# Nanobody replacements at the interface with MetN

The target is the methionine import ATP-binding protein MetN from Gammaproteobacteria, possibly a single domain of it.

Target sequence: MSEVFSHPKTPLAQQFIQSTLHLDIPDDYQARLKPTALPDSVPMLRMEFTGHSVDAPLLSETARRFNVNNNIISAQMDYAGGVKFGIMLTEMHGTQEDTQAAIAWLQENHVKVEVLGYV

Starting nanobody, numbered sequentially rather than by an antibody scheme: QVQLQESGGGLVQPGGSLTLSCAASGYTFTIYNFGWFRQAPGKENEGVAAINYWGDRITYADSVKGRFTISRDNAKDTVYLRMNSLKPEDTAIYYCASGLVFSRDPAAYDYWGQGTQVTVSS

Predicted starting complex, target first:
Amino acid sequence: MSEVFSHPKTPLAQQFIQSTLHLDIPDDYQARLKPTALPDSVPMLRMEFTGHSVDAPLLSETARRFNVNNNIISAQMDYAGGVKFGIMLTEMHGTQEDTQAAIAWLQENHVKVEVLGYV
Amino acid sequence: QVQLQESGGGLVQPGGSLTLSCAASGYTFTIYNFGWFRQAPGKENEGVAAINYWGDRITYADSVKGRFTISRDNAKDTVYLRMNSLKPEDTAIYYCASGLVFSRDPAAYDYWGQGTQVTVSS
């Protein structure tokens, strides 16, 4: 049985991520970043792992489930107490439909995903 | 396909209040950010307020800060704009919009409603 409703989020983990972990967008990505998808662009994502994520290979699962490819640009991740937490910047290659489905799936698995724009 | 429908506009006296609603359908509400925009005659489209998918990032135009409040109710697939202390310069057609990038820039928004008129006059 899923424990989604029996594991409340901790404010301290979220405060730690917000106050301690920070990833700047590299300058060359910042220069290319657009607010709207163009035909040959892909979404750039910020993913936050707060210790409530399912213990599974979430990025590789998106590739199998949704036919997307994740390219990790930068990450600050740690593992303690049996849980993964941190921040990751990625670009996700795939069709718009597939990338949107993958993002929704990641959020159902307790990864906070923000689309920063398109590159 | 995605549909956005605004409601709640109307005529109100200066100092009055209105709450606009935006009903969303045709896609997963939980991955989209929402914005409220307004266009007065002879003026460019102004980003009034925006709220991200998580509801924890919100931004307002300086001209409405402290008077307007954006919120979202994911259970009802609805976004709101509560407008207090209305002024004649708030008179405009108000549009709800949605997109994947959090912004008050209209270029970031993929889907737009048809608009609802708000008129503030005595």

Every structure and outcome here is a computed prediction, and none rests on a binding measurement.

## CDR3 and CDR1 at the target's strand and helix

Candidate 1 makes the CDR3 replacement p.Leu100Arg and is predicted to bind better than the starting design. The leucine lies against target Gln100 and Val115, whereas the longer arginine keeps Val115 and reaches Tyr118. In CDR2, binder Tyr53 also settles against target Val113 and hydrogen-bonds to its backbone, so the benefit may be spread over both loops. This candidate becomes the incumbent, the best design so far and the base for further replacements.

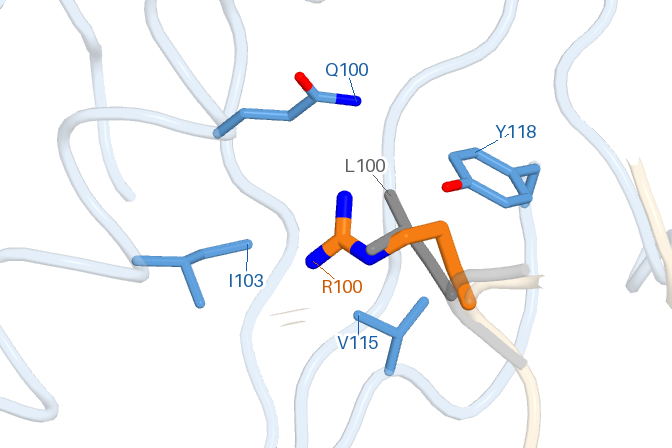
Binder p.Leu100Arg beside target Gln100, Val115 and Tyr118, with the old side chain gray, the new one orange and target residues blue. These views use one predicted model apiece and draw its polar contacts as dashes; the description keeps to bonds found in a majority of the models.

Candidate 2 changes the same position with p.Arg100Tyr, at a large predicted loss. The incumbent's arginine rests against target Val115 and Tyr118, but the tyrosine variant cannot be placed reliably on the target. Leucine and arginine can both flex, and a rigid ring may fit this space less readily. Arg100 stays.

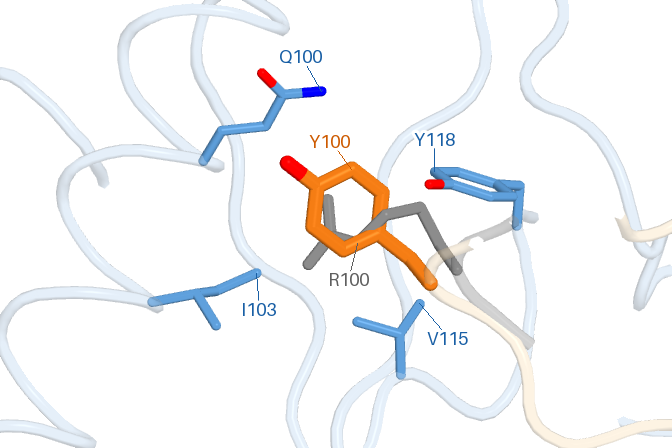
Binder p.Arg100Tyr with target Gln100, Ile103, Val115 and Tyr118.

With p.Ile31Phe in CDR1, candidate 3 ranks far lower than the incumbent. The isoleucine sits against Gln100 and Ala104 on a target helix, and with phenylalanine no dependable binding arrangement emerges. Both side chains are hydrophobic, which suggests that size or shape is the difficulty. Ile31 is retained.

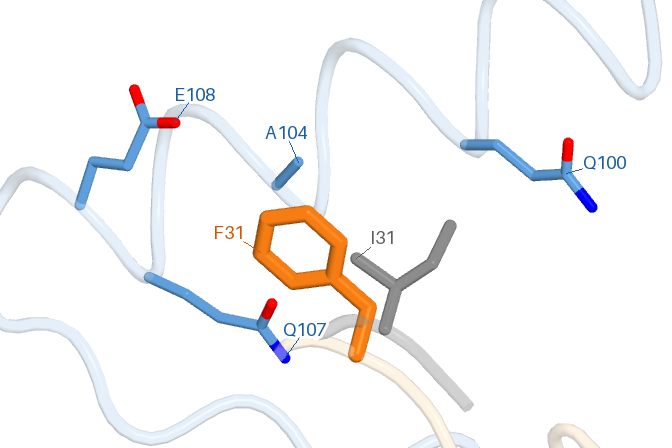
Binder p.Ile31Phe with target Gln100, Ala104, Gln107 and Glu108.

## CDR2 and its neighboring loops along the target strand

Candidate 4 combines p.Tyr53Lys in CDR2 with p.Val101Tyr in CDR3 and is a much poorer predicted binder. In the incumbent, Tyr53 lies against target Gln107 and Val113 and bonds to the Val113 backbone, while binder Val101 nestles among target Pro35, Val115 and Leu116. The modelled complex becomes uncertain. Losing a ring at one site or crowding the other could be responsible, and neither replacement is kept.

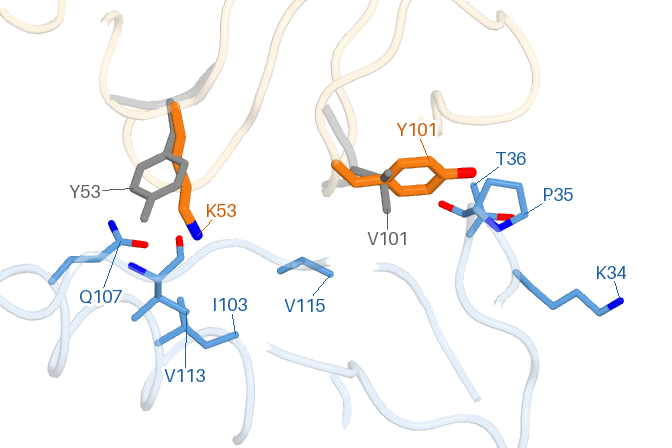
Binder p.Val101Tyr and p.Tyr53Lys, laid onto the earlier design's pose, with target Pro35, Gln107, Val113 and Val115.

Candidate 5 carries p.Thr30Glu, p.Ile31Val and p.Arg57Tyr, and predicted affinity falls sharply. Binder Thr30 only grazes target Gln107, but Ile31 rests on the helix and CDR2's Arg57 forms a salt bridge with target Glu114. The variant adds an acid, shortens a hydrophobic side chain and removes that charge pair. With no trustworthy placement, these effects cannot be separated, and the incumbent stands.

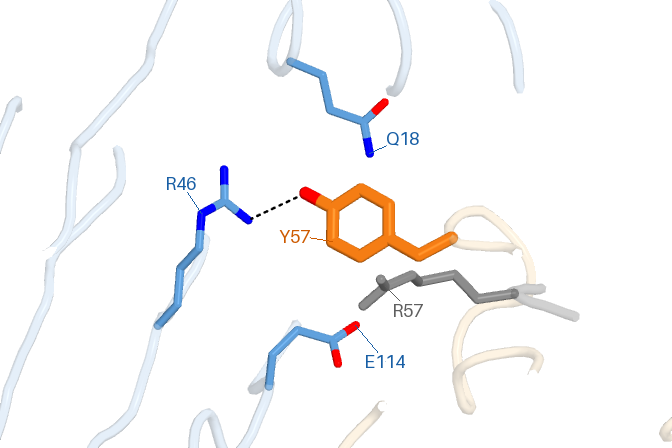
Binder p.Arg57Tyr with target Gln18, Arg46 and Glu114.

For candidate 6, p.Arg57Glu with p.Tyr109Gln, predicted binding is essentially unchanged. The salt bridge to target Glu114 gives way to two negative charges close together, while binder position 109 in CDR3 only brushes target Thr36 with either side chain. The contacts do not explain this tolerance. The bridge may be worth little, as exposed charge pairs often are, or the second replacement may compensate. The candidate is not adopted.

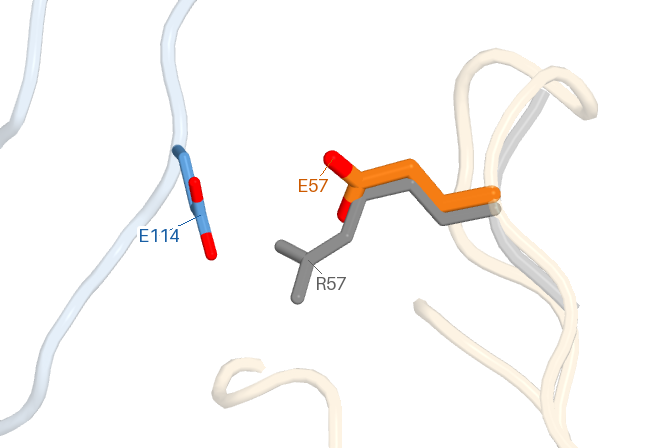
Binder p.Arg57Glu with target Glu114.

Candidate 7 brings together p.Tyr53His, p.Val101Phe and p.Ala107Leu, and is predicted to bind much worse. No convincing complex is obtained. Histidine is shorter than the tyrosine that reaches the backbone of target Val113, and phenylalanine puts a ring where valine fits beside target Val115 and Leu116. Leucine enlarges a CDR3 residue that only skims target Pro35 and Thr36. Any of these may contribute, and all are discarded.

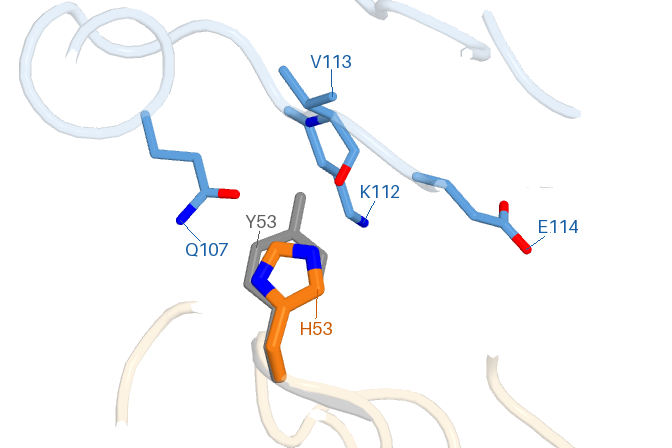
Binder p.Tyr53His, laid onto the earlier design's pose, with target Gln107, Lys112, Val113 and Glu114.

In candidate 8, p.Tyr32Phe, p.Tyr53Asp and p.Asp110Tyr together give a predicted loss. Without its hydroxyl, binder residue 32 in CDR1 no longer hydrogen-bonds to target Gln100, and the short Asp53 hardly reaches target Gln107 and Val113. The new Tyr110 in CDR3 does lie against target Thr36 and bond to the backbone of Ala37. These peripheral additions apparently fail to repay what the two original tyrosines provide, and the incumbent remains.

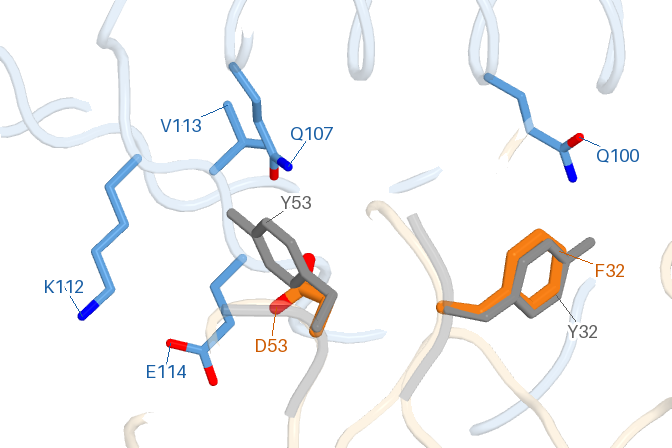
Binder p.Tyr53Asp and p.Tyr32Phe with target Gln100, Gln107 and Val113.

Candidate 9 has p.Arg57Tyr alone and ranks far lower. The salt bridge to target Glu114 is removed, and the nanobody's position becomes unreliable, so this replacement could by itself account for candidate 5. Yet glutamate also removes the bridge in candidate 6, without a comparable cost. The likelier problem is a bulky aromatic ring at a site suited to flexible, charged side chains. Arg57 stays.

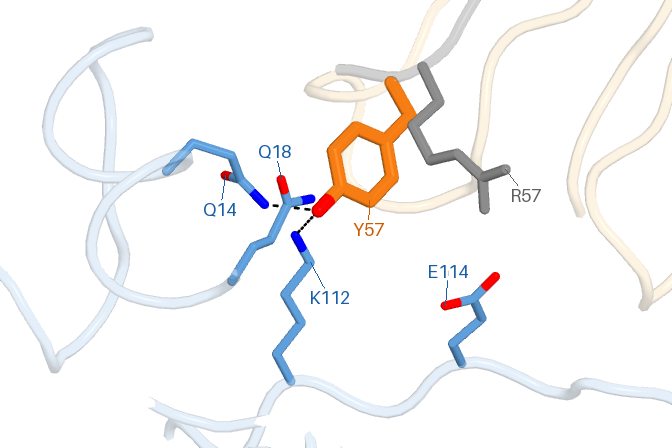
Binder p.Arg57Tyr with target Gln14, Gln18, Lys112 and Glu114.

Candidate 10 pairs p.Trp54Asp with p.Arg100Leu, and predicted affinity rises. In CDR2, the tryptophan merely leans against target Lys112, whereas aspartate forms a salt bridge with it, joining binder Asp56. The restored leucine again meets target Gln100 and Val115, and binder Tyr53 loses its close packing with Val113.

Because the leucine reverses candidate 1, this design differs from the start only by Asp54, while outranking a design that already beats the start. The gain over the start therefore belongs to that replacement, probably through charge complementarity. Candidate 10 becomes the incumbent, with Asp54 and Leu100.

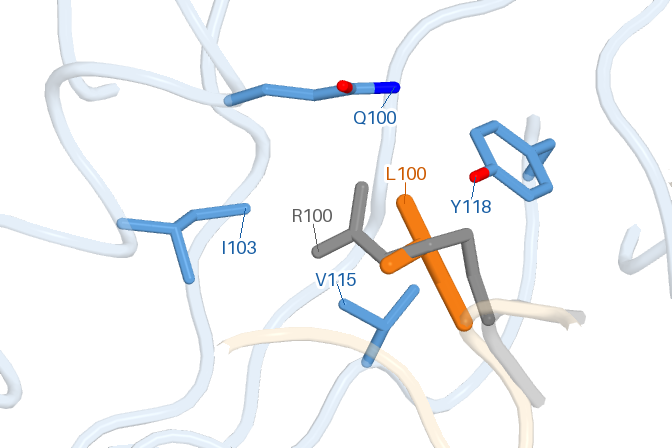
Binder p.Arg100Leu with target Gln100, Ile103, Val115 and Tyr118.

## CDR1 and the rim of CDR3

Candidate 11, with p.Thr30Ser and p.Gly99Ser, ranks about level with the incumbent. Serine at binder position 30 grazes target Gln107 just as threonine does, and CDR3 position 99 makes no lasting target contact in either form. Binder Val101 loses its contact with target Pro35 at no evident net cost. These small changes seem tolerated, but are not carried forward.

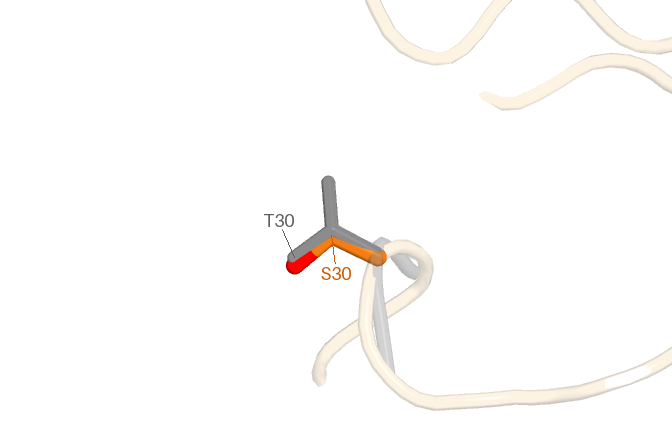
Binder p.Thr30Ser, with no target residue close enough to be drawn.

The replacements p.Thr30Gln and p.Asp110Asn make candidate 12 a poorer predicted binder. The longer glutamine comes near target Ala104 and Glu108 as well as Gln107, without engaging any firmly. Binder residue 110 loses its charge and remains at the fringe of target Thr36. Such faint contacts offer no clear explanation, and the incumbent is unchanged.

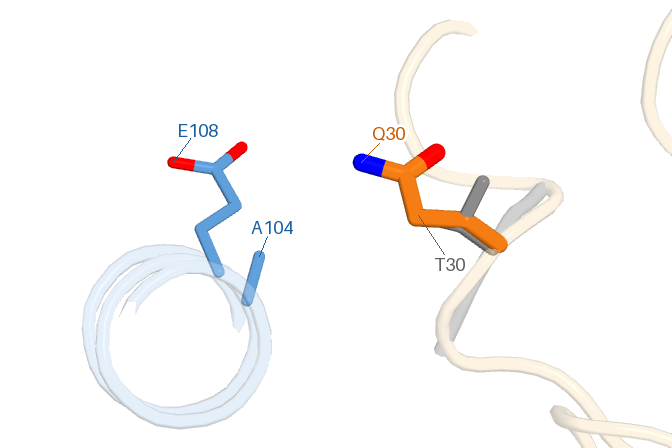
Binder p.Thr30Gln with target Ala104 and Glu108.

Candidate 13 introduces p.Ala107Tyr in CDR3 and is predicted to bind worse. The alanine lightly touches Pro35 and Thr36 in a target loop, while the much larger tyrosine keeps only a glancing contact with Thr36. The added bulk apparently finds no surface to settle against, so the binder keeps Ala107.

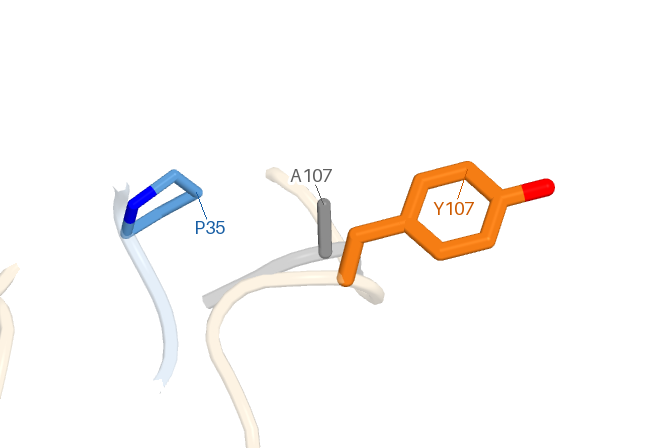
Binder p.Ala107Tyr with target Pro35.

Combining p.Ile31Arg and p.Tyr32Phe in candidate 14 brings a large predicted loss. The isoleucine covers target Gln100, Ile103 and Ala104, of which arginine keeps only Ala104. Phenylalanine loses the hydrogen bond to Gln100 and has no stable target contact. In CDR3, Ala107 gains a backbone hydrogen bond to target Thr36, while Val101 leaves Pro35. A loosened grip of CDR1 on the helix is the probable cause, though the replacements' shares are unknown. Neither is kept.

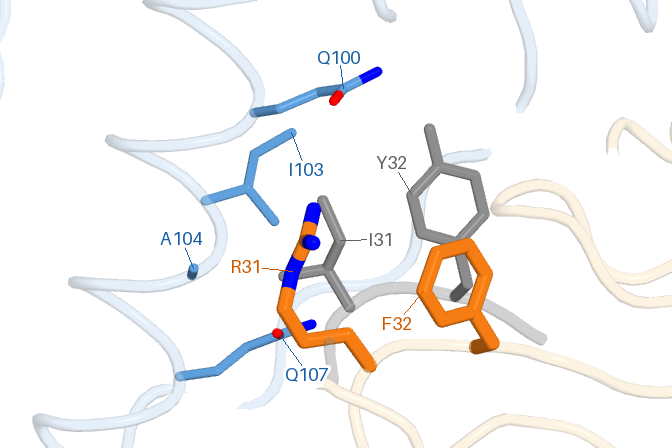
Binder p.Ile31Arg and p.Tyr32Phe with target Gln100, Ile103, Ala104 and Gln107.

Candidate 15 carries p.Thr28Lys, p.Thr30Ser and p.Phe34Gln, all in CDR1, and is a better predicted binder. Where Thr28 scarcely reaches target Ala104, lysine lies against it and forms a salt bridge with Glu108. Ser30 stays marginal to target Gln107, binder residue 34 has no persistent target contact before or after, and Tyr53 regains its packing with target Val113.

Lysine suits this part of the helix, offering a hydrocarbon stem to the alanine and a positive tip to the glutamate. It is the most plausible contributor, but it is not tested alone, and Gln34 could act indirectly on loop shape. All three replacements pass into the new incumbent.

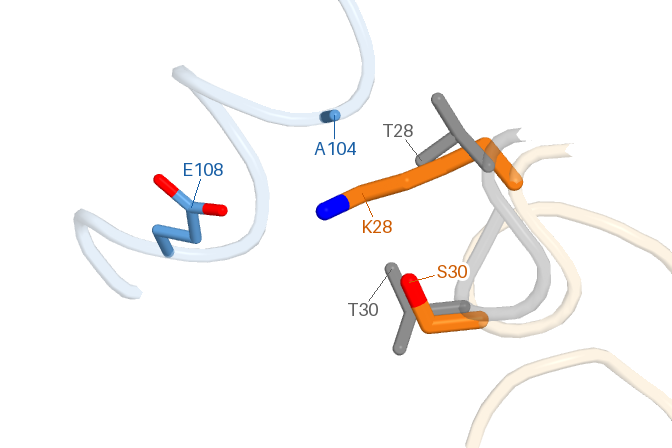
Binder p.Thr28Lys and p.Thr30Ser with target Ala104 and Glu108.

## The surfaces around target Lys112 and Ala104

With p.Tyr53Ser and p.Asp56Gly, candidate 16 sees predicted affinity fall steeply. Serine gives up both the packing and the backbone hydrogen bond at target Val113, retaining only a faint contact with Gln107. Glycine removes the salt bridge from binder position 56 to target Lys112, and the unchanged Asp54 loses its bridge too. This suggests that the CDR2 contacts support one another. The incumbent holds.

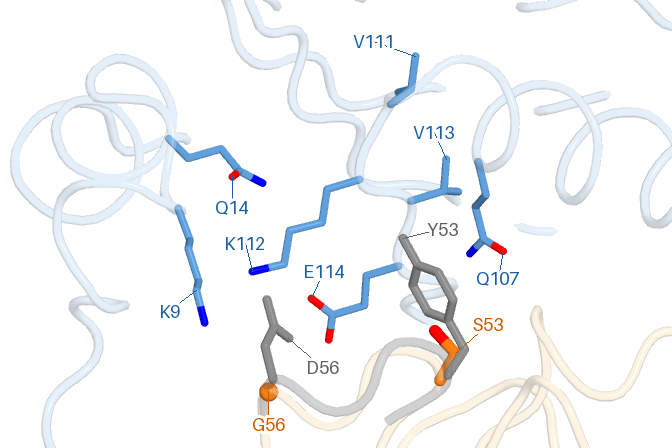
Binder p.Tyr53Ser and p.Asp56Gly with target Gln107, Lys112 and Val113.

Candidate 17 makes p.Lys28Ala and p.Ile31Gln and ranks far lower. Alanine reaches neither target Ala104 nor Glu108. The polar glutamine keeps Ala104 but lets go of target Gln100 and Gln107, which isoleucine also contacts. The damage extends further, as binder Tyr32 loses its hydrogen bond to Gln100 and binder Leu100 parts from target Val115. The replaced residues may jointly help to seat the nanobody, and both are retained.

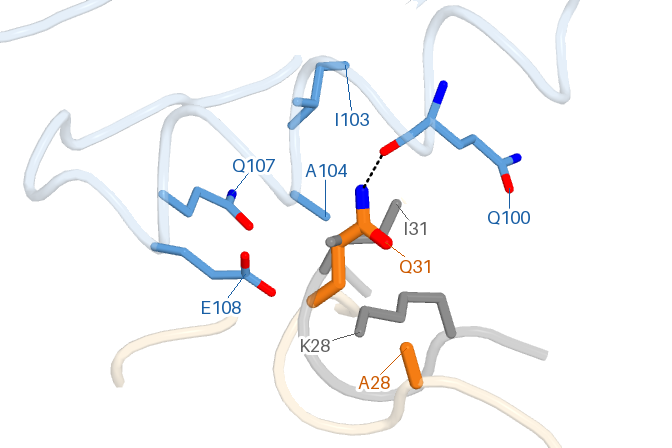
Binder p.Ile31Gln and p.Lys28Ala with target Gln100, Ala104, Gln107 and Glu108.

Candidate 18, comprising p.Ser30Gly, p.Tyr53Arg and p.Asp56Leu, is predicted to bind far worse. Binder Ser30 has little contact to lose, but the other replacements remove the ring against target Val113 and an acid paired with target Lys112. Arginine may also bring positive charge near that lysine. The complex is too uncertain to confirm any of this, and the incumbent stays.

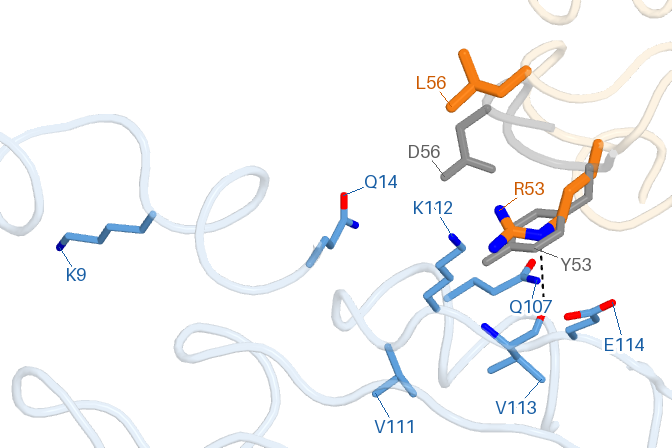
Binder p.Tyr53Arg and p.Asp56Leu with target Gln107, Lys112 and Val113.

## The interface as a whole

The best design overall is candidate 15, which differs from the start by p.Thr28Lys, p.Thr30Ser, p.Phe34Gln and p.Trp54Asp. It is predicted to bind far better than the starting nanobody, and its modelled interface is of moderate confidence.

Final nanobody: QVQLQESGGGLVQPGGSLTLSCAASGYKFSIYNQGWFRQAPGKENEGVAAINYDGDRITYADSVKGRFTISRDNAKDTVYLRMNSLKPEDTAIYYCASGLVFSRDPAAYDYWGQGTQVTVSS

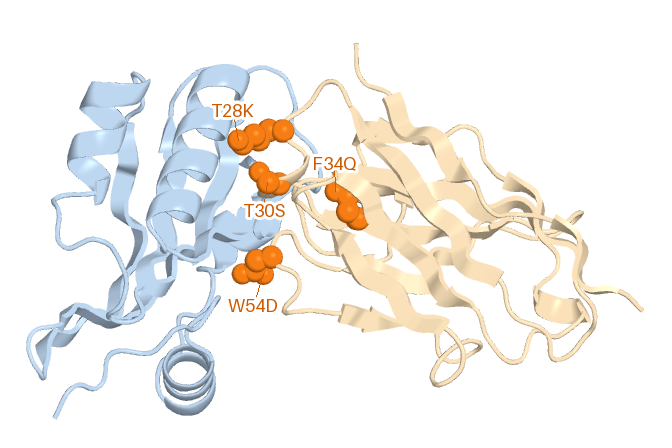
The whole final complex, with the target pale blue, the binder pale orange and the side chains that differ from the start as orange spheres.

The predictions favor a binder that spans the target helix from Gln100 to Glu108 and the strand from Lys112 to Leu116. Along the helix, they favor a compact, branched hydrophobic residue at binder position 31, tyrosine at 32 to hydrogen-bond with target Gln100, and probably lysine at 28 opposite Glu108.

Along the strand, acids at binder positions 54 and 56 suit target Lys112, with Asp54 the best-supported improvement. Tyr53 bridges helix and strand, and every candidate replacing it ranks lower, although always with other replacements present. Binder position 100 accepts leucine or arginine against target Val115, and valine at 101 fits the hydrophobic patch of target Pro35, Val115 and Leu116. Binder Arg57 pairs with target Glu114, but that bridge appears dispensable.

The predictions disfavor aromatic rings at binder positions 31, 57, 100 and 107, and possibly 101. They also argue against giving up the established helix and strand contacts for new ones at the rim.